# A minibinder for a Variovorax ketosteroid isomerase-related protein

The target is a ketosteroid isomerase-related protein from Variovorax sp. HW608.

Target sequence: MAHTVAEQALIETAKEYLRRVDAGRGDVAELCTDDVEVYFPKFGIAKGKQALFELGSGLFTRVSEISHDQQSLLCVANGDDVVVEGLSRGKTKSGVEWVGGNTPTGRFCNVFHFREGRIDRVHIHLDPDYGGEDRDRFLWGTDRSW

Starting binder: MDRRESAEQLRRMIEALEEFVRELKSMSPSERKAYLERFSDYFFEFIKFAMRAARGNPDFRAELEEVRREMMELMQ

The two are predicted to dock like this:
């Protein structure tokens, strides 16, 4: 799919958001508007950079490592909307590793909206069970592809 | 946002930062050092944001300064 120059710039900003998360950078918030809307499973939906910091602090206190594989990203833009699907990997503080593509947790989809080049909405869709504690909820077994 | 909503948000931010400090204290020195190399920038920026939001709120600012002090001490 061919993207306009403006859409490609928004895609690059969405990728930079992930890089700043991976680097533990607090200036990830500077990519966002003051009124940014955030959604994350179990956290819910909230507005403001305060919500972004609360979400990140909750996640970072539970993981020792996290990264998003920039080479895995599928990016689709339409105007001011950008969808990024990809694979993450990391380790919980208790030592459980997840590897997107090889474990149930790790595949993610972020839906960004932009206002004047800054993120005013980011909705994060993923399985938040990084430790695999809920692996057997369904009767599909564990011999699955990821 | 109104004053009550702002105070609730400030309290939540302080509680999140205090939980982070408690988590740091539970780590071994080597685990803490590696962890802080990765995440300290995020949490110091979070403290800075909270300090700006607490402008005019000396009690909240004092709590935030104590969190900041504890983080600095744990980084040594």
């Amino acid at each position: 799919m061919a993207h306009t120059v403006a859409e490609q710039a928004l895609i690059e900003t969405a990728k930079e958001y992930l890089r700043r998360v991976d680097a533990g950078r607090g200036d990830v918030a500077e990519l966002c508007t003051d009124d940014v809307e955030v959604y994350f499973p179990k956290f819910g939906i909230a507005k403001g950079k305060q919500a972004l910091f609360e979400l990140g602090s909750g996640l970072f206190t539970r993981v020792s490592e996290i990264s998003h594989d920039q080479q895995s990203l599928l990016c689709v833009a339409n105007g001011d909307d950008v969808v990024v699907e990809g694979l993450s990997r990391g380790k919980t503080k208790s030592g459980v590793e997840w590897v997107g593509g090889n474990t149930p947790t790790g595949r993610f989809c972020n839906v960004f909206h932009f206002r004047e080049g800054r993120i005013d909405r980011v909705h994060i869709h993923l399985d938040p069970d990084y430790g695999g504690e809920d692996r057997d909820r369904f009767l599909w077994g564990t011999d699955r592809s990821w | 946002m109104d004053r009550r909503e702002s105070a609730e948000q400030l309290r939540r931010m302080i509680e999140a930062l205090e939980e982070f400090v408690r988590e740091l204290k539970s780590m071994s020195p080597s685990e803490r050092k590696a962890y802080l190399e990765r995440f300290s920038d995020y949490f110091f920026e979070f403290i800075k944001f909270a300090m700006r939001a607490a402008r005019g709120n000396p009690d909240f600012r004092a709590e935030l300064e104590e969190v900041r002090r504890e983080m600095m001490e744990l980084m040594q």

The structures and effects on binding described here are a model's presumably sensible guesses, and none has been measured.

## The second helix and the target's glycine-rich surface

The first step combines E19D and E45M, and the variant underperforms the starting design in silico by a wide margin. D19 gives up a faint contact with target R62. M45, on the binder's second helix, keeps the glutamate's contact with target G26 and reaches F53, but binder Y42 loses its hold on target G24 and G26. The methionine may be crowding this neighbor.

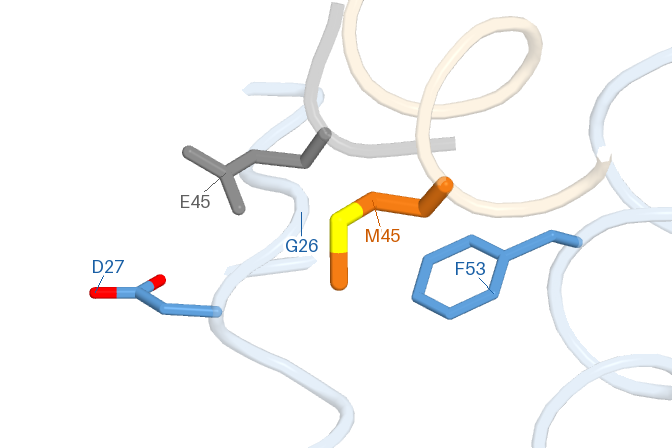
E45M near target G26, D27 and F53, with the old side chain gray, the new one orange and the target blue. Here and below, any dashes link polar atoms that lie close in one sampled model; the discussion ignores those that don't recur across predictions.

With E23V and F39Y, the design is expected to be a stronger binder. On the first helix, V23 still rests against target K93, though the salt bridge is gone. Y39 retains the ring's contact with target F60 and extends to G24, so the added hydroxyl may help span the two. Either replacement could be responsible, and both enter the parent, the design on which later steps build.

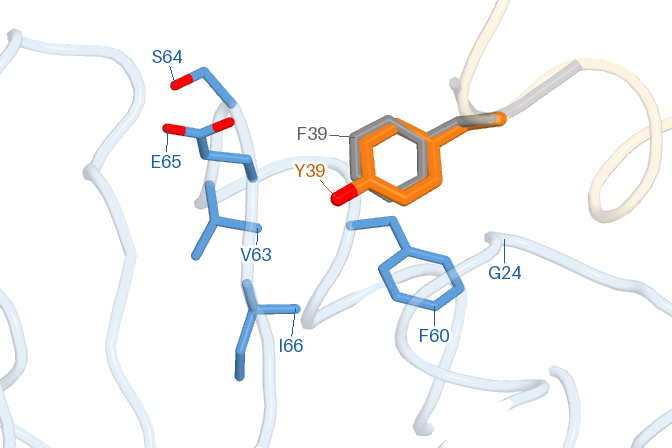
F39Y among target G24, F60, V63, S64, E65 and I66.

Y39K with Y42N falls far below the parent in silico, and the binder can no longer be placed reliably. In the parent, Y42 lies across target R25, G26, F53, G56, S57 and F60. Glycines leave backbone exposed for a flat ring to cover, and a small amide or flexible lysine is probably a poor substitute for either tyrosine.

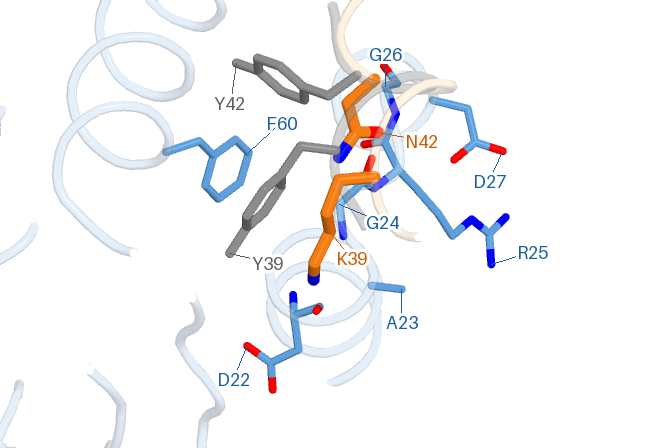
Y42N and Y39K laid onto the parent's pose, with target D22 through D27 and F60.

Y42R and F49L together are expected to give a much weaker binder, again without a trustworthy pose. Arginine would bring a charge into the site beside target R25. Leucine removes the ring that meets target K49, Q50 and F53 near the end of the second helix. The two effects cannot be separated.

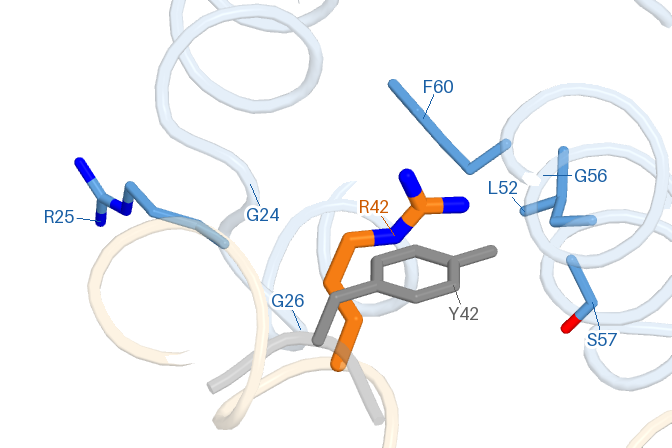
Y42R near target G24, R25, G26, L52, G56, S57 and F60.

The next step makes M13A, F20T, E45I and F49L, and it underperforms badly in silico. In the parent, these residues touch target Q50, T61, G26 and the K49/Q50/F53 patch, respectively. The variant's placement is too uncertain to show which change matters.

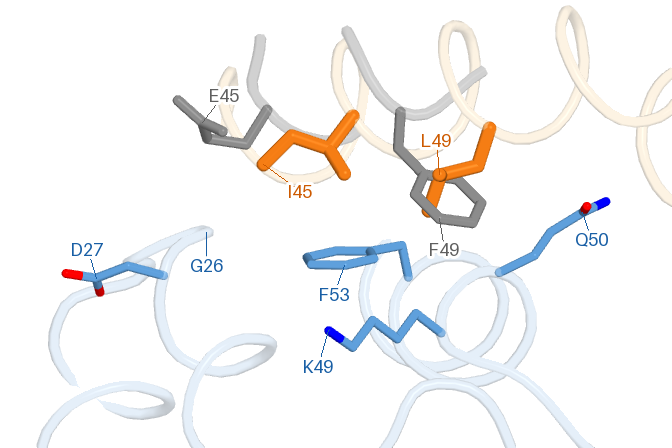
F49L and E45I beside target G26, D27, K49, Q50 and F53.

R38K with Y42W is expected to bind more weakly than the parent. K38 trades the arginine's salt bridge to target E65 for hydrogen bonds to the backbone of target D22 and I66. W42 covers much of the tyrosine's site but loses target S57, while binder F43 slips off target F60. The indole may be somewhat too large here.

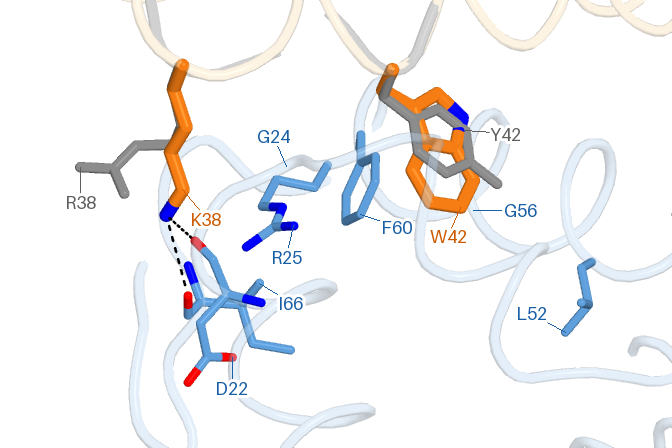
Y42W and R38K with target D22, G24, R25, L52, G56, F60 and I66.

A16F plus F49M underperforms heavily in silico and leaves the docking uncertain. Binder A16 only grazes target S57, so there may be little room for a ring. Methionine at binder position 49 stays hydrophobic but lacks a flat face to offer target F53.

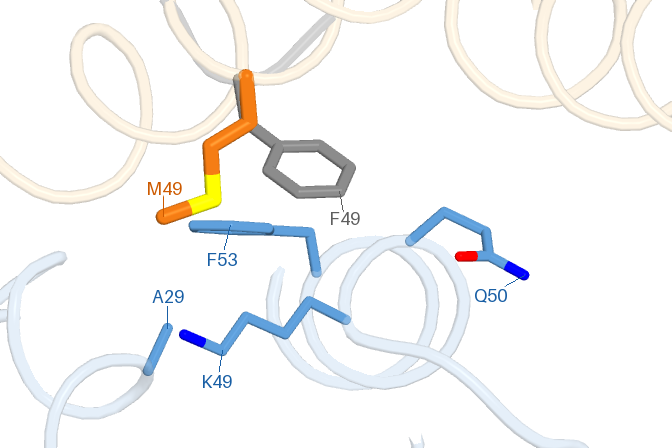
F49M laid onto the parent's pose, beside target A29, K49, Q50 and F53.

Y42F and E45S yield a design that outperforms the parent in silico. F42 fills essentially the same site and keeps the main-chain hydrogen bond to target G24, though the tyrosine's bonds to the backbone of target L52 and F53 disappear. The ring therefore seems to matter more than its hydroxyl. S45 still touches target G26 and removes a negative charge near target D27, which might also help. Both replacements carry forward.

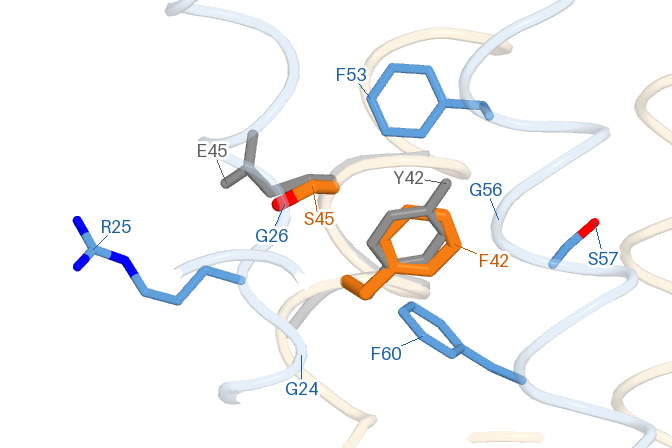
Y42F and E45S against target G24, R25, G26, F53, G56, S57 and F60.

## The first helix and the ends of the second

F20A, K33R, N57F and E66R together are expected to make a stronger binder, and this becomes the parent. Binder F20 had leaned on target T61, whereas A20 merely brushes S57 and T61. The other replaced positions have no lasting target contact before or after. The contacts do not explain the gain, and no single replacement can be credited.

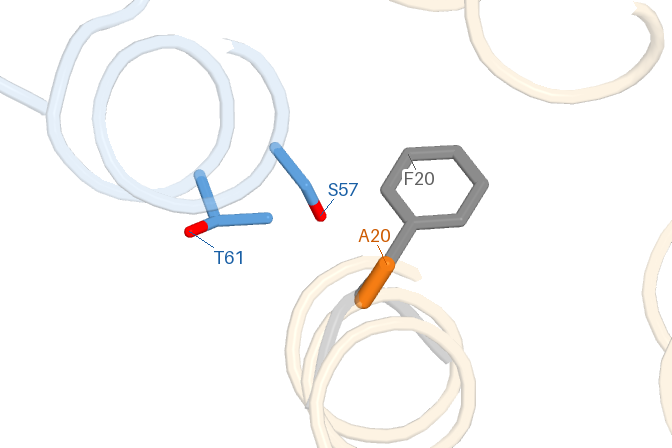
F20A next to target S57 and T61.

A20G with F49L underperforms this parent in silico. G20 keeps only a glancing contact with target T61, and glycine tends to destabilize helices. L49 reaches the same target K49, Q50 and F53 as the phenylalanine did, though perhaps less snugly. Elsewhere, binder R38 fits less closely against target E65, and binder F42 no longer rests against target G24.

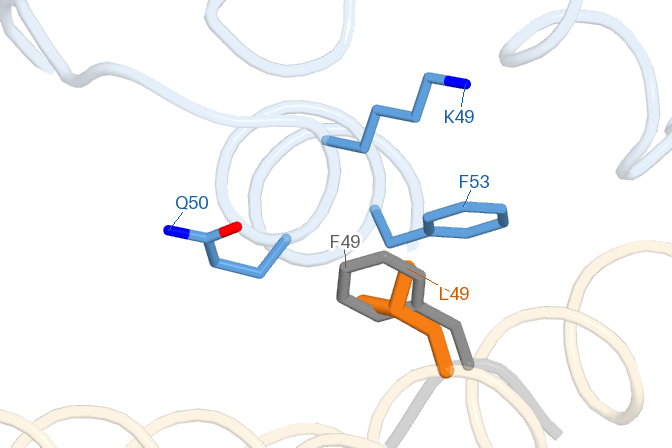
F49L facing target K49, Q50 and F53.

A weaker binder is expected from A16L and Y35K. L16 reaches target E54 and S57. Binder Y35 had rested on target F60 and hydrogen-bonded to its backbone, but K35 turns to target S64 instead. The first helix gains contact with F60, while binder M13 leaves target Q50 and the salt bridge from binder R38 to target E65 breaks. The new contacts apparently do not compensate.

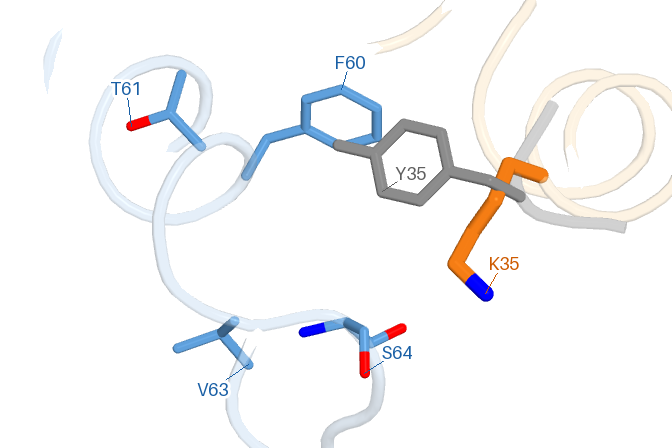
Y35K near target F60, T61, V63 and S64.

## Around target F60 and F53

Y39W and F46W underperform sharply in silico. W39 stays on target F60 but exchanges G24 for G56, and W46 keeps target F53 and S57 while losing E54. Binder Y35 loses its hydrogen bond to the target backbone, and binder R38 its salt bridge. The larger rings plausibly displace neighbors that already fit well.

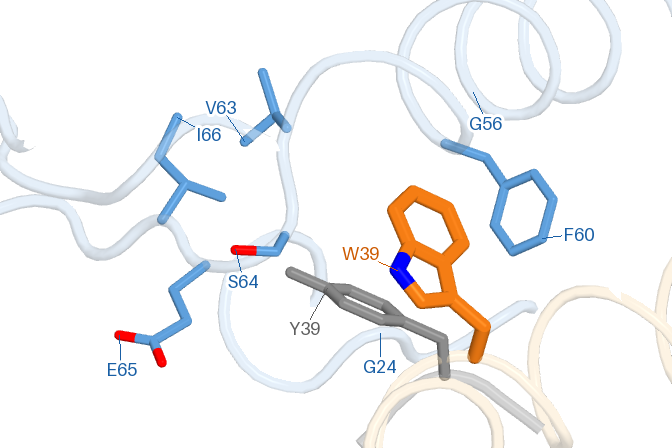
Y39W among target G24, G56, F60, V63, S64, E65 and I66.

The combination of R12N, M13R, A20Y and Y39M is expected to be a far weaker binder, and no dependable pose emerges. It removes the charge that pairs with target E54, puts an arginine where methionine met target Q50, restores bulk near target T61 and takes away the ring between target G24 and F60. Any of these could contribute.

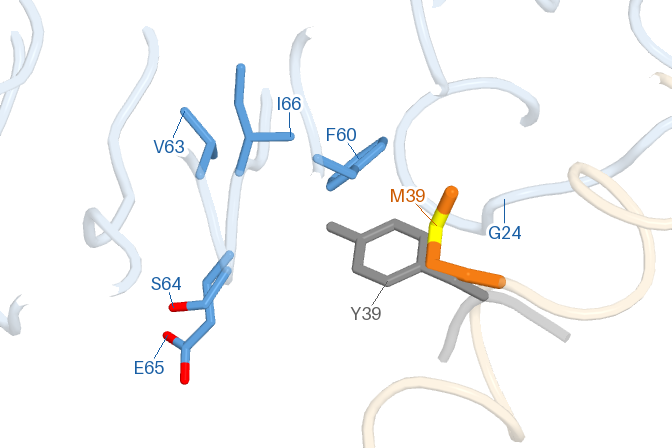
Y39M with target G24, F60, V63, S64, E65 and I66.

A20L paired with Y39E also underperforms greatly in silico. L20 makes fuller contact with target T61, while E39 touches target F60 but no longer G24. Binder F42 and F43 both come away from target S57, and binder R38 loses its salt bridge. A carboxylate probably suits this spot poorly, beside an aromatic ring and near the acidic target E65.

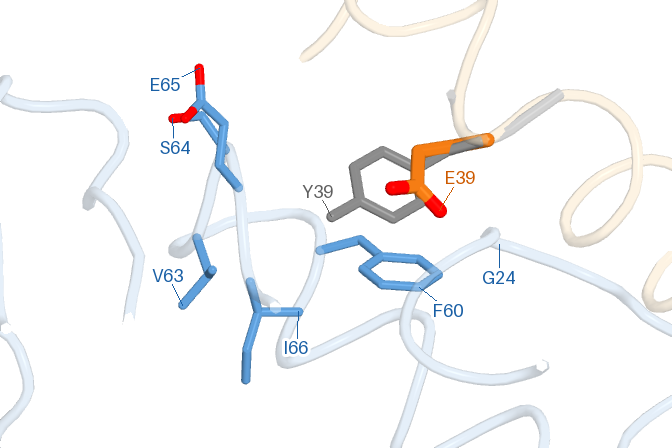
Y39E near target G24, F60, V63, S64, E65 and I66.

## The edges of the interface

After V23T and R38N, the design is expected to be a weaker binder, and its pose shifts. T23 loses the valine's contacts with target T61 and K93. N38 leaves target E65 for F60 and S64 and hydrogen-bonds to target K93. The first helix gains contact with target F53, but the salt bridge from binder R12 to target E54 is lost. Arginine's reach and charge may help hold the parent's orientation.

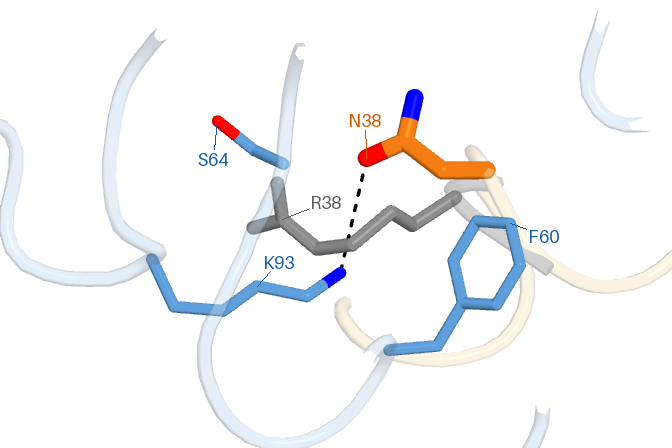
R38N with target F60, S64 and K93, the old binder laid onto the new pose.

F46Y and F49E put the variant far behind the parent in silico. Y46 keeps target F53 and S57 but loses E54. E49 gains a hydrogen bond to target Q50, yet gives up target K49 and forms no salt bridge with it. Making both residues more polar beside target F53 likely costs more than that hydrogen bond returns.

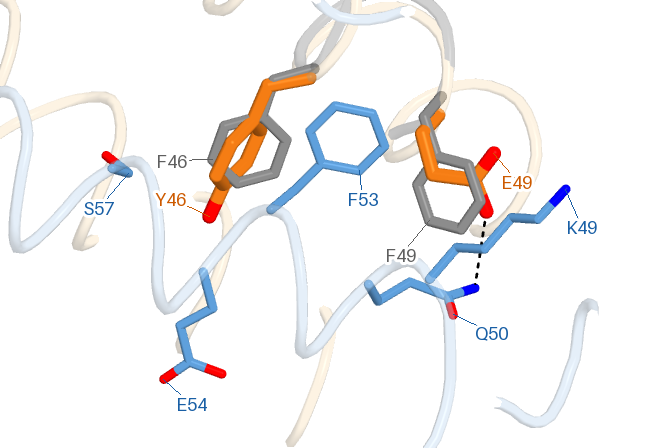
F49E and F46Y against target K49, Q50, F53, E54 and S57.

V23L with D41N is expected to weaken binding. L23 keeps target T61 but loses K93. N41 preserves the aspartate's hydrogen bond to the backbone of target G26, although a neutral amide may accept it less well than a carboxylate. The contacts change too little to settle the cause.

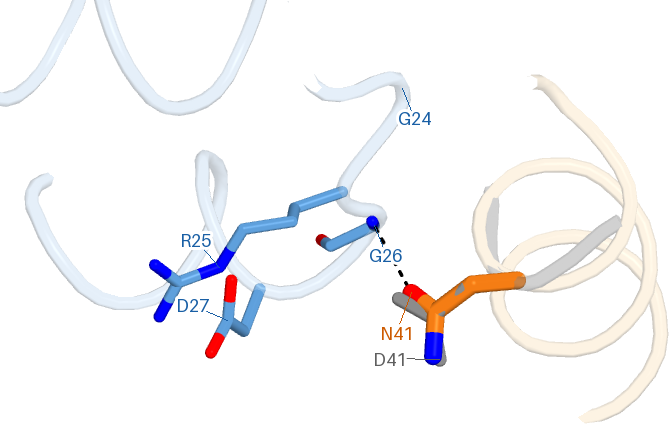
D41N beside target G24, R25, G26 and D27.

## The interface as a whole

The best design carries F20A, E23V, K33R, F39Y, Y42F, E45S, N57F and E66R. It far outperforms the starting binder in silico, and its interface is predicted with confidence.

Final binder: MDRRESAEQLRRMIEALEEAVRVLKSMSPSERRAYLERYSDFFFSFIKFAMRAARGFPDFRAELERVRREMMELMQ

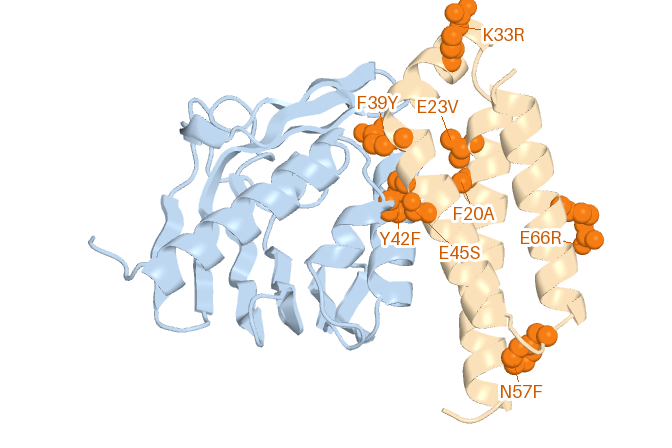
The final complex, with the target pale blue, the binder pale orange and the side chains that differ from the start as orange spheres.

The predictions favor a helix that lays aromatic rings over the target's G24/G26 loop and its helical face from F53 to F60. Binder F42 sits at the center, flanked by Y39 and F43 at target F60 and by F46 and F49 at target F53. Binder Y35 adds a hydrogen bond to the F60 backbone. Single rings seem to fit best: phenylalanine or tyrosine at 39 and 42, and phenylalanine at 46 and 49.

Around this core, the favored binder has arginines at 12 and 38 for target E54 and E65, and an aspartate at 41 for the backbone of target G26. It keeps Q9 and M13 against target Q50, with compact side chains at A16, A20, V23 and S45.

The predictions argue against tryptophan, charges or non-aromatic side chains in the aromatic core, against added bulk at binder position 16, 20 or 45, and against glycine at 20. Because every replacement came with others, these preferences are inferred from combinations and are less certain for any single position.